Client: My target is a bacterial protein of the AarF/ABC1/UbiB kinase family, possibly just one domain of it. The site spans helices, strands and loops, with both greasy and charged side chains.

Target sequence: MDKNVRKASEVLGEPVVAGASLESGKSLLKSVAFGLAGVVGKALVDVAVKNPSLPGDYEGLHYVAVGETKVGFFAMKPGLFRPSVGQLLVEHPRSAVRAVEIEKGLMPTVHFVFEDGTHYILKCPRAYLGKMKEVRQVLMGPYG

Starting minibinder: QTFEEIIFALQFVPDENFDEALKKYLSEEEVEDFIERVKKALKSGKISKDEALDILEYYMDQLEGFGDSEDLKKYYRMIEKYYEELKRQ

Predicted starting complex, target first:
């Protein structure tokens, strides 16, 4: 079992059936400062999100986890070799999700829109696009 | 630049620039360094065997998620070799 899925399941108190890591745009700017210049550095700056609406106002790496009845947004925390799921930032009933859109571009932009008008905007890392499509399918398919 | 840092940065490179960035920033040297650092952390007790297997699986999954180029397959197989060896212990 994926460590992130296990950790998120424990915190939500129910099995997590889909999850993906997502980026705030602001942490992309911090990644440029980390010294990747040239093509990579330019690409990171170009995809930075201006004025993002973020789960819990958290400017770091996020993990979205979809359970049987809940969707939670977690801060990812650094580890010795890999990041892992940390603090739960915000939790919504799964039924409160109005839309999940994955907008094509230089780096995919993910929109989570809730029935109360809450709107999160995050960036999808390359390795997680497949998992993010699965998250969308679970939330917006016949049952969500 | 460490393997981990390079993998993180490559997450956000547009498709048209990815192969160029991969070749420019990642080589066997970074992969070998990563594997040796995992081995050292396991030997010193900083991580358990289960944690080491989780770390290796995480990066194998990351490489697989990037695509299927020959370089990515090579790096995947380098990590997989140690992963399988460690599982047998």
């Amino acid at each position: 079992m994926d460590k992130n899925v296990r950790k998120a399941s424990e915190v939500l108190g129910e099995p997590v059936v889909a999850g993906a890591s997502l980026e705030s745009g602001k942490s992309l700017l911090k990644s440029v400062a980390f010294g990747l210049a040239g093509v990579v550095g330019k690409a990171l700056v170009d995809v930075a999100v201006k004025n993002p609406s973020l789960p819990g106002d958290y400017e770091g790496l996020h993990y979205v986890a979809v359970g049987e009845t809940k969707v939670g947004f977690f801060a990812m925390k650094p580890g010795l070799f890999r990041p892992s799921v940390g603090q739960l930032l915000v939790e919504h009933p799964r039924s409160a999700v109005r839309a999940v859109e994955i907008e094509k571009g230089l780096m995919p932009t993910v929109h989570f829109v809730f029935e109360d008008g809450t709107h999160y905007i995050l960036k999808c890392p390359r390795a997680y696009l497949g998992k993010m499509k699965e998250v969308r399918q679970v939330l917006m398919g016949p049952y969500g | 630049q460490t393997f981990e840092e390079i993998i993180f940065a490559l997450q956000f490179v547009p498709d048209e620039n990815f192969d160029e960035a991969l070749k420019k920033y990642l080589s066997e040297e970074e992969v070998e360094d990563f594997i040796e650092r995992v081995k050292k952390a396991l030997k010193s007790g900083k991580i358990s065997k289960d944690e080491a297997l989780d770390i290796l699986e995480y990066y194998m999954d990351q490489l697989e998620g990037f695509g299927d180029s020959e370089d990515l397959k090579k790096y995947y197989r380098m990590i997989e070799k140690y992963y399988e060896e460690l599982k047998r212990q």

Consultant: All structures and outcomes here come from computational prediction rather than measurement. Initially, the binder's first helix lies against target F34, L36 and P125, its second reaches R126, and its third and fourth gather around F81. The fourth also meets R82, P83, R126 and A127.

Client: What happens in the first round, with E4H/F34L/G65S?

Consultant: It is computed to be strongly unfavorable. Binder E4 and F34, in the first and third helices, both rested against target F81, while G65 in the fourth only grazed R126 and A127. The variant cannot be placed reliably, so no single swap can be blamed.

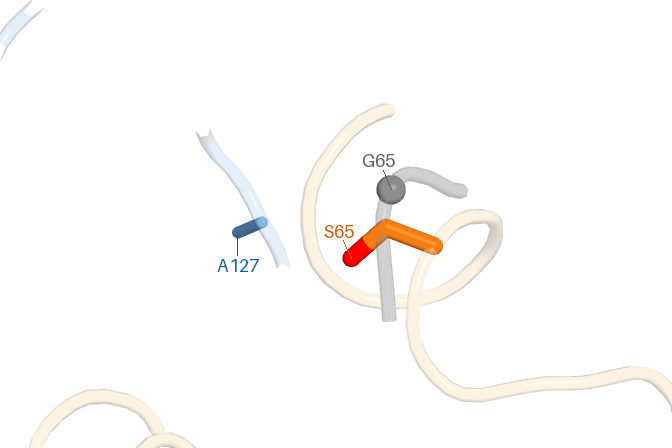
G65S beside target A127, with the old side chain gray, the new one orange and target residues blue. Only one of the repeated predictions is pictured each time, with dashes for its possible hydrogen bonds; a bond that most other predictions lack is treated as absent in the text.

Client: What about E4W/I47F?

Consultant: This pair is also computed to be strongly unfavorable. Binder E4 lay against target F81, and loop residue I47 brushed L80 and F81. Larger rings might crowd that area, but with no dependable pose this is a guess.

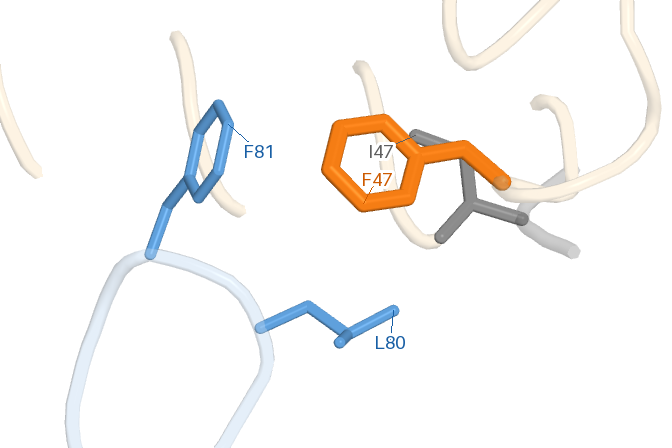
I47F with target L80 and F81.

Client: And A9K/I55T?

Consultant: That is computed to be favorable and becomes the running best. In the first helix, A9 touched target F34 and L36, whereas K9 finds no steady partner. In the fourth, the smaller T55 still meets target F81. Binder I47 now settles against F81, D54 against R82 and Q62 against A127. A subtle reseating may explain the gain, though neither swap is isolated.

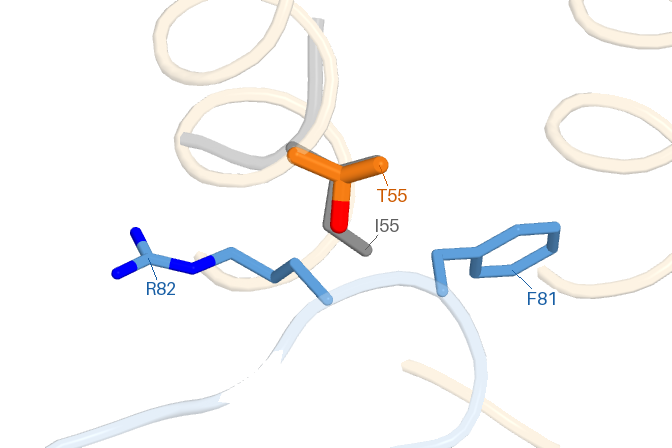
I55T with target F81 and R82.

Client: How does F34I/Y58F fare?

Consultant: The computed effect is strongly unfavorable. Binder I34 still touches target F81, while F58, in the fourth helix, keeps R82 and P83 and adds Y128. The contacts don't explain the drop. Losing the ring at 34 or the hydroxyl at 58 could matter.

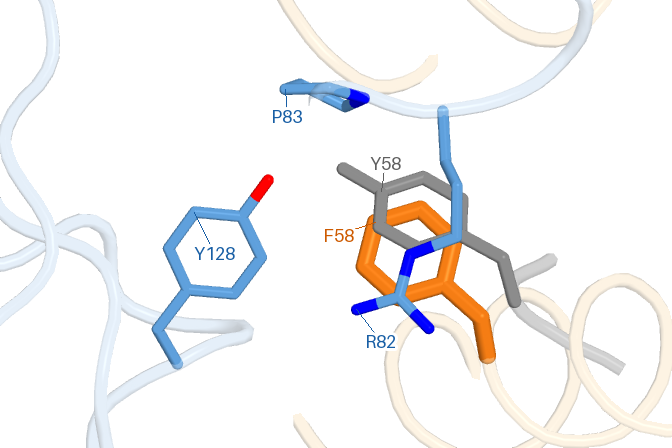
Y58F among target R82, P83 and Y128.

Client: What does Q11N do?

Consultant: It is computed to be favorable, and joins A9K/I55T in the running best. Like glutamine, this first-helix asparagine lies on target P125, hydrogen bonds to the backbone of R126 and A127, and pairs its own backbone with that of R126. The contacts are unchanged, so I can only suggest that a shorter, less flexible amide holds them more easily.

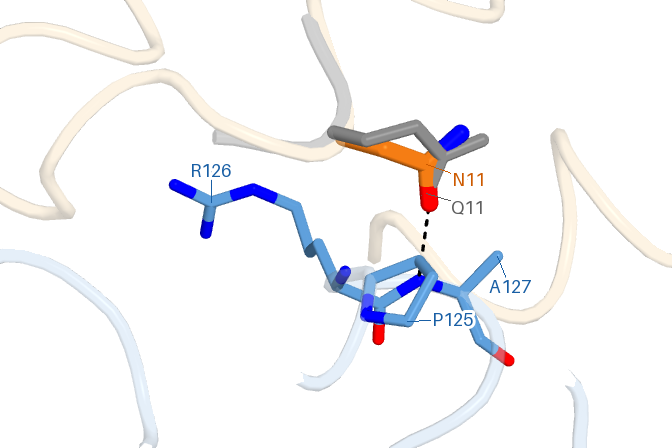
Q11N with target P125, R126 and A127, the old binder laid onto the new pose.

Client: Next, F66I?

Consultant: This is computed to be neutral and is not kept. In the fourth helix, isoleucine covers target R126 and A127 as phenylalanine did, and its backbone gains a hydrogen bond to R126. However, binder D54 stops packing against R82, and Q62 leaves A127. The ring appears dispensable here.

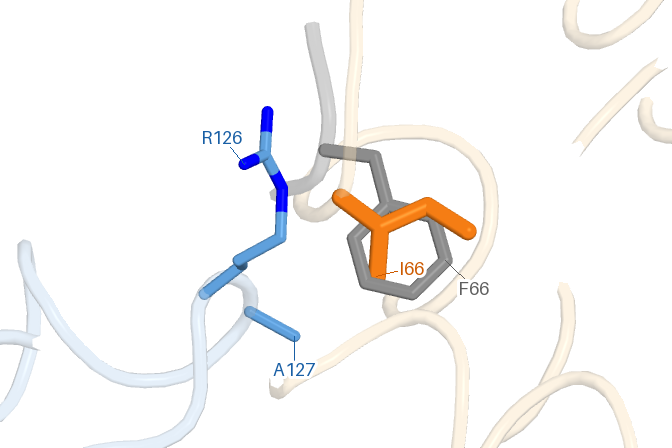
F66I beside target R126 and A127.

Client: And V38L/Y59F?

Consultant: The computed result is about level, so the running best stands. Binder L38, in the third helix, touches target F81 as valine did. In the fourth, F59 gives up tyrosine's hydrogen bond to the F81 backbone but lies against both F81 and R82. Binder K9 gains target F34, while I47 loses F81. Extra nonpolar contact may offset the missing bond.

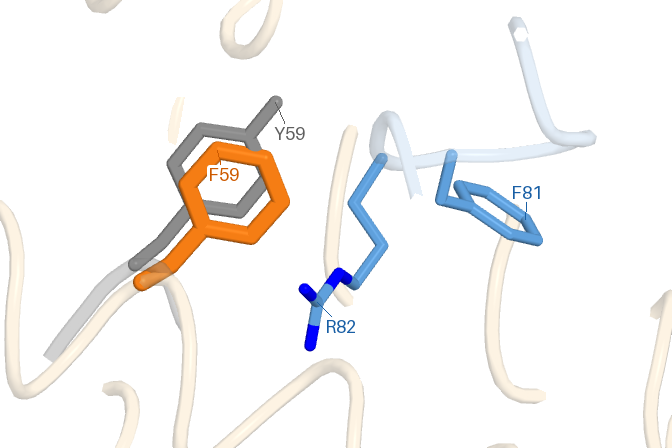
Y59F with target F81 and R82.

Client: What about Y58Q?

Consultant: On its own, it is computed to be strongly unfavorable. Glutamine keeps target R82 but loses P83, and binder D54 no longer packs against R82. New links elsewhere, a salt bridge from binder E51 to target K3 and a hydrogen bond from Q62 to Y128, don't compensate. Tyrosine's broad ring probably spans the arginine and proline in a way glutamine cannot.

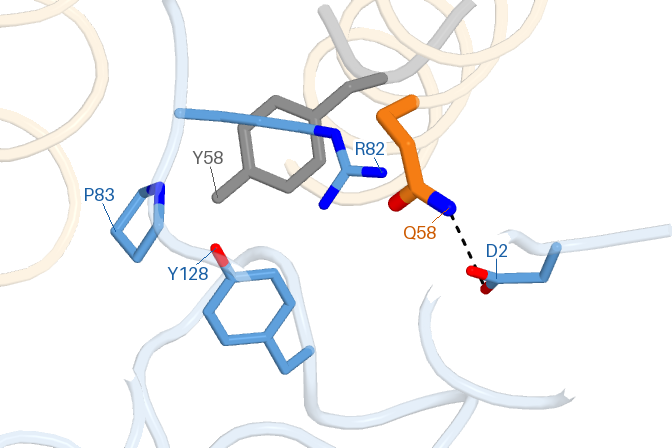
Y58Q with target D2, R82, P83 and Y128.

Client: And the combination T55M/Y58Q/Y59A?

Consultant: Strongly unfavorable is again the computed outcome. These fourth-helix positions together covered target F81, R82 and P83, and now no trustworthy pose emerges. Y58Q was already costly alone, so the share of the other swaps is unknown.

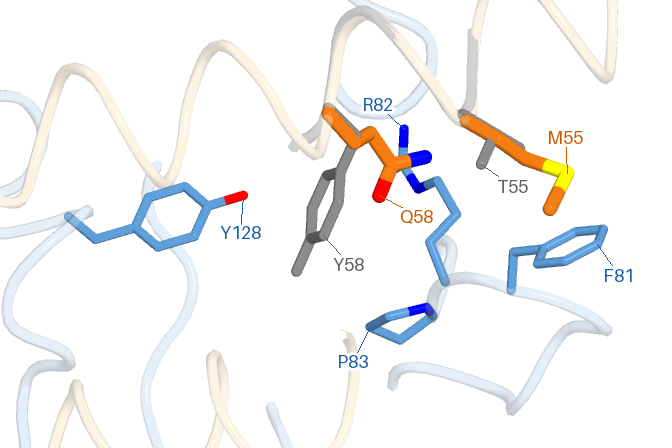
Y58Q and T55M with target F81, R82, P83 and Y128, the variant laid onto the earlier design's pose.

Client: How about D15S/Y58R?

Consultant: The pair is computed to be highly unfavorable, with the binder's placement left uncertain. Serine cannot form the salt bridge that D15, in the second helix, made with target R126. Arginine at 58 would put a positive charge beside target R82, where the tyrosine lay. Either could be responsible.

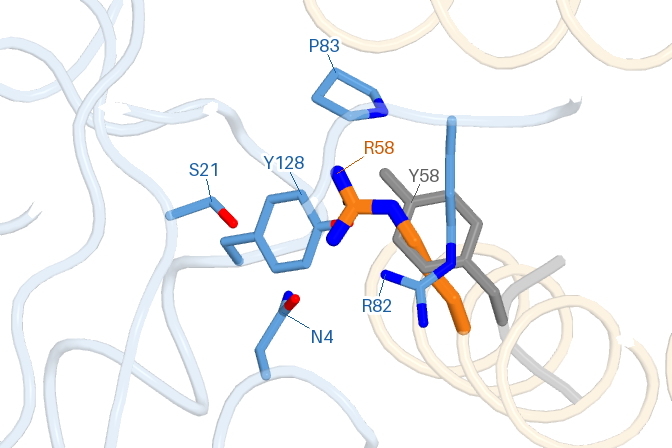
Y58R with target N4, S21, R82, P83 and Y128.

Client: What comes of K9I/F66M?

Consultant: It is computed to make little difference, and neither swap is carried forward. Binder K9 only skimmed the target around F34 and L36, whereas I9 sits against L36. M66 keeps target R126 but lets go of A127. Either both positions tolerate these side chains or their effects cancel.

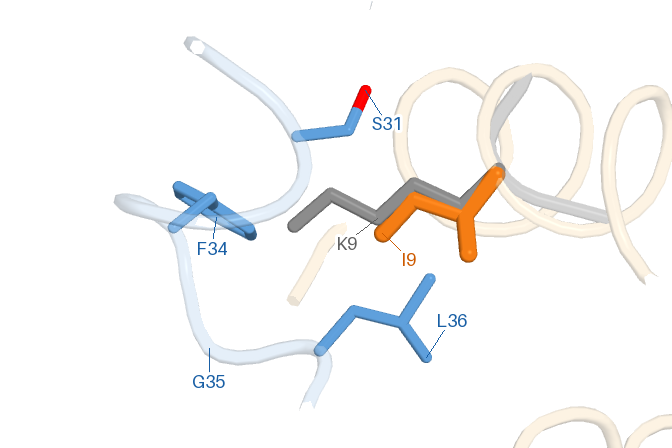
K9I near target S31, F34, G35 and L36.

Client: And F66E?

Consultant: That swap is computed to be strongly unfavorable. Glutamate forms a salt bridge with target R126 but loses A127. Binder Y58 and Q62 pick up target Y128, while Q62 leaves A127 and N11 loses a hydrogen bond to the R126 backbone. Since isoleucine was tolerated, I infer that this spot prefers nonpolar cover, and that a charge disturbs the neighboring bonds.

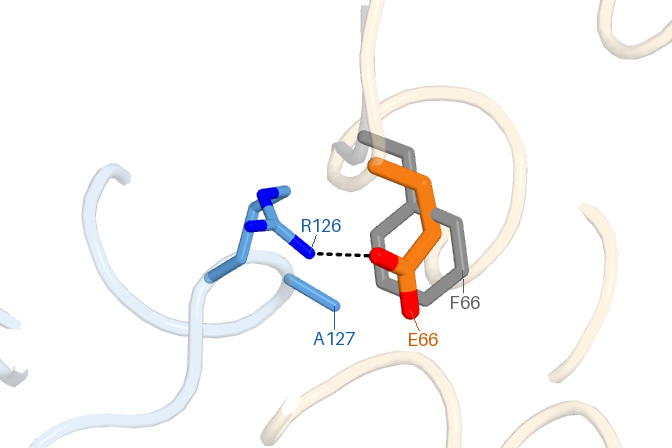
F66E beside target R126 and A127.

Client: What about N11T/F18E/Y58L?

Consultant: The computed effect is heavily unfavorable, and no pose is credible. The swaps remove the binder amide that bonded to the backbone of target R126 and A127, the second-helix ring that lay on R126, and the tyrosine over R82 and P83. Their costs cannot be separated.

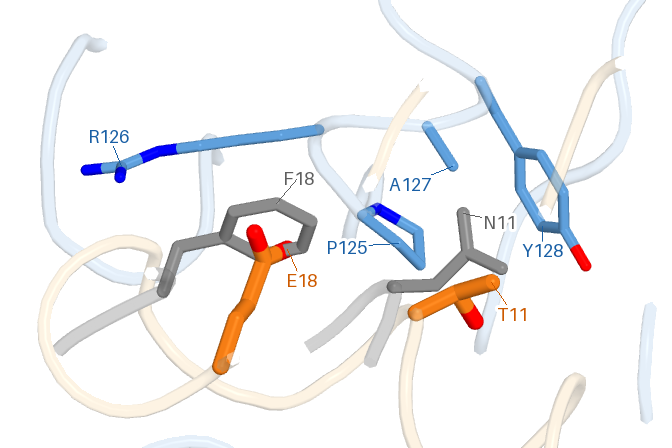
N11T and F18E with target P125, R126, A127 and Y128.

Client: How does F8Y/F12Y/Y59D do?

Consultant: It is computed to be strongly unfavorable. In the first helix, F8 touched target S31, while Y8 merely brushes E23. Binder F12 nestled among target E23, L28, L44, M107 and P125, but Y12 keeps only a hydrogen bond to E23. D59 loses the hold on target F81 and R82. The lost packing at 12 and 59 is a plausible cause, though no swap is isolated.

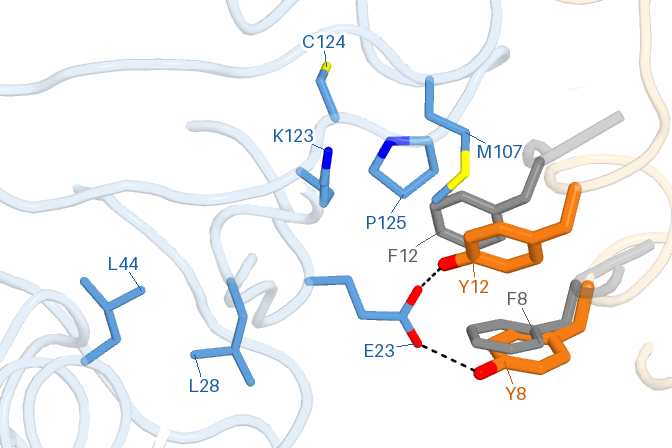
F12Y and F8Y with target E23, L28, L44, M107, K123, C124 and P125.

Client: And N17F?

Consultant: The swap is computed to be neutral, leaving the running best unchanged. In the second helix, asparagine hardly reached target V39, and phenylalanine rests against it. That contact is probably too peripheral to matter.

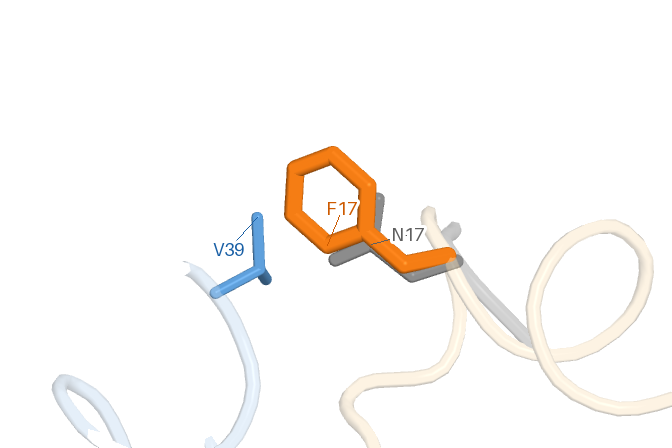
N17F beside target V39.

Client: What happens with F8Y/G65Q/F66I?

Consultant: This is computed to be favorable and becomes the running best. Binder Y8 trades contact with target S31 for a hydrogen bond to E23, this time with F12 intact. Q65 reaches target A127, which glycine only grazed, and may also steady the fourth helix. I66 covers R126 and A127 and bonds to R126 through its backbone. Binder D54 again loses its packing on R82, and Q62 on A127. F66I alone was neutral, so the gain probably involves Y8, Q65 or the combination.

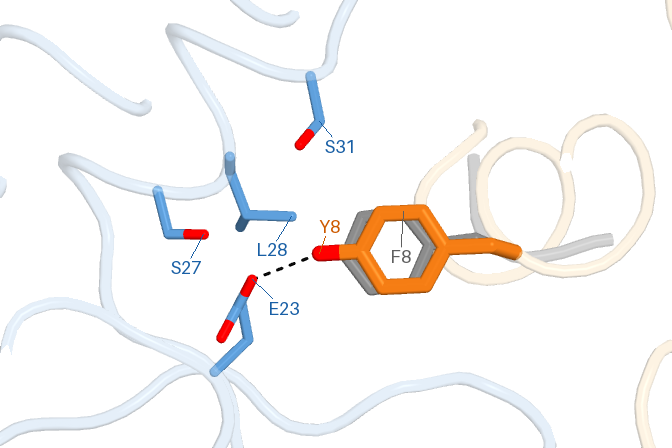
F8Y with target E23, S27, L28 and S31.

Client: Which design is best overall?

Consultant: The one carrying F8Y/A9K/Q11N/I55T/G65Q/F66I. It is computed to be far more favorable than the start, with a confidently predicted interface.

Final sequence: QTFEEIIYKLNFVPDENFDEALKKYLSEEEVEDFIERVKKALKSGKISKDEALDTLEYYMDQLEQIGDSEDLKKYYRMIEKYYEELKRQ

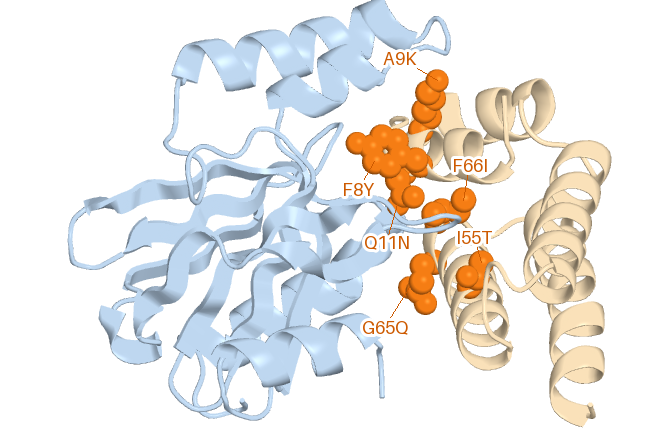
The whole final complex, target pale blue and binder pale orange, with side chains that differ from the start as orange spheres.

Client: So what does this target want from a binder?

Consultant: The predictions favor enclosing target F81 with binder E4, F34, R37, V38, A41, I47, T55 and Y59, and laying Y58 across R82 and P83, with D54 pairing with K3 and R82. Every variant replacing Y58 fares much worse, though only Y58Q isolates that position.

At target P125, R126 and A127, they favor a short amide at binder 11 and a nonpolar side chain at 66. The best design also keeps D15 for its salt bridge and F18 against R126, and adds Q65 beside A127. Nearby, F12 sits against target L28, M107 and P125, while Y8 bonds to E23. Evidence for most of these comes from combined swaps, and binder positions 9 and 17 look permissive.

The predictions argue against glutamine at 58, glutamate at 66 and, less certainly, polar replacements for F12, F18 or the ring at 59. A new salt bridge need not improve predicted binding when it costs packing and backbone hydrogen bonds.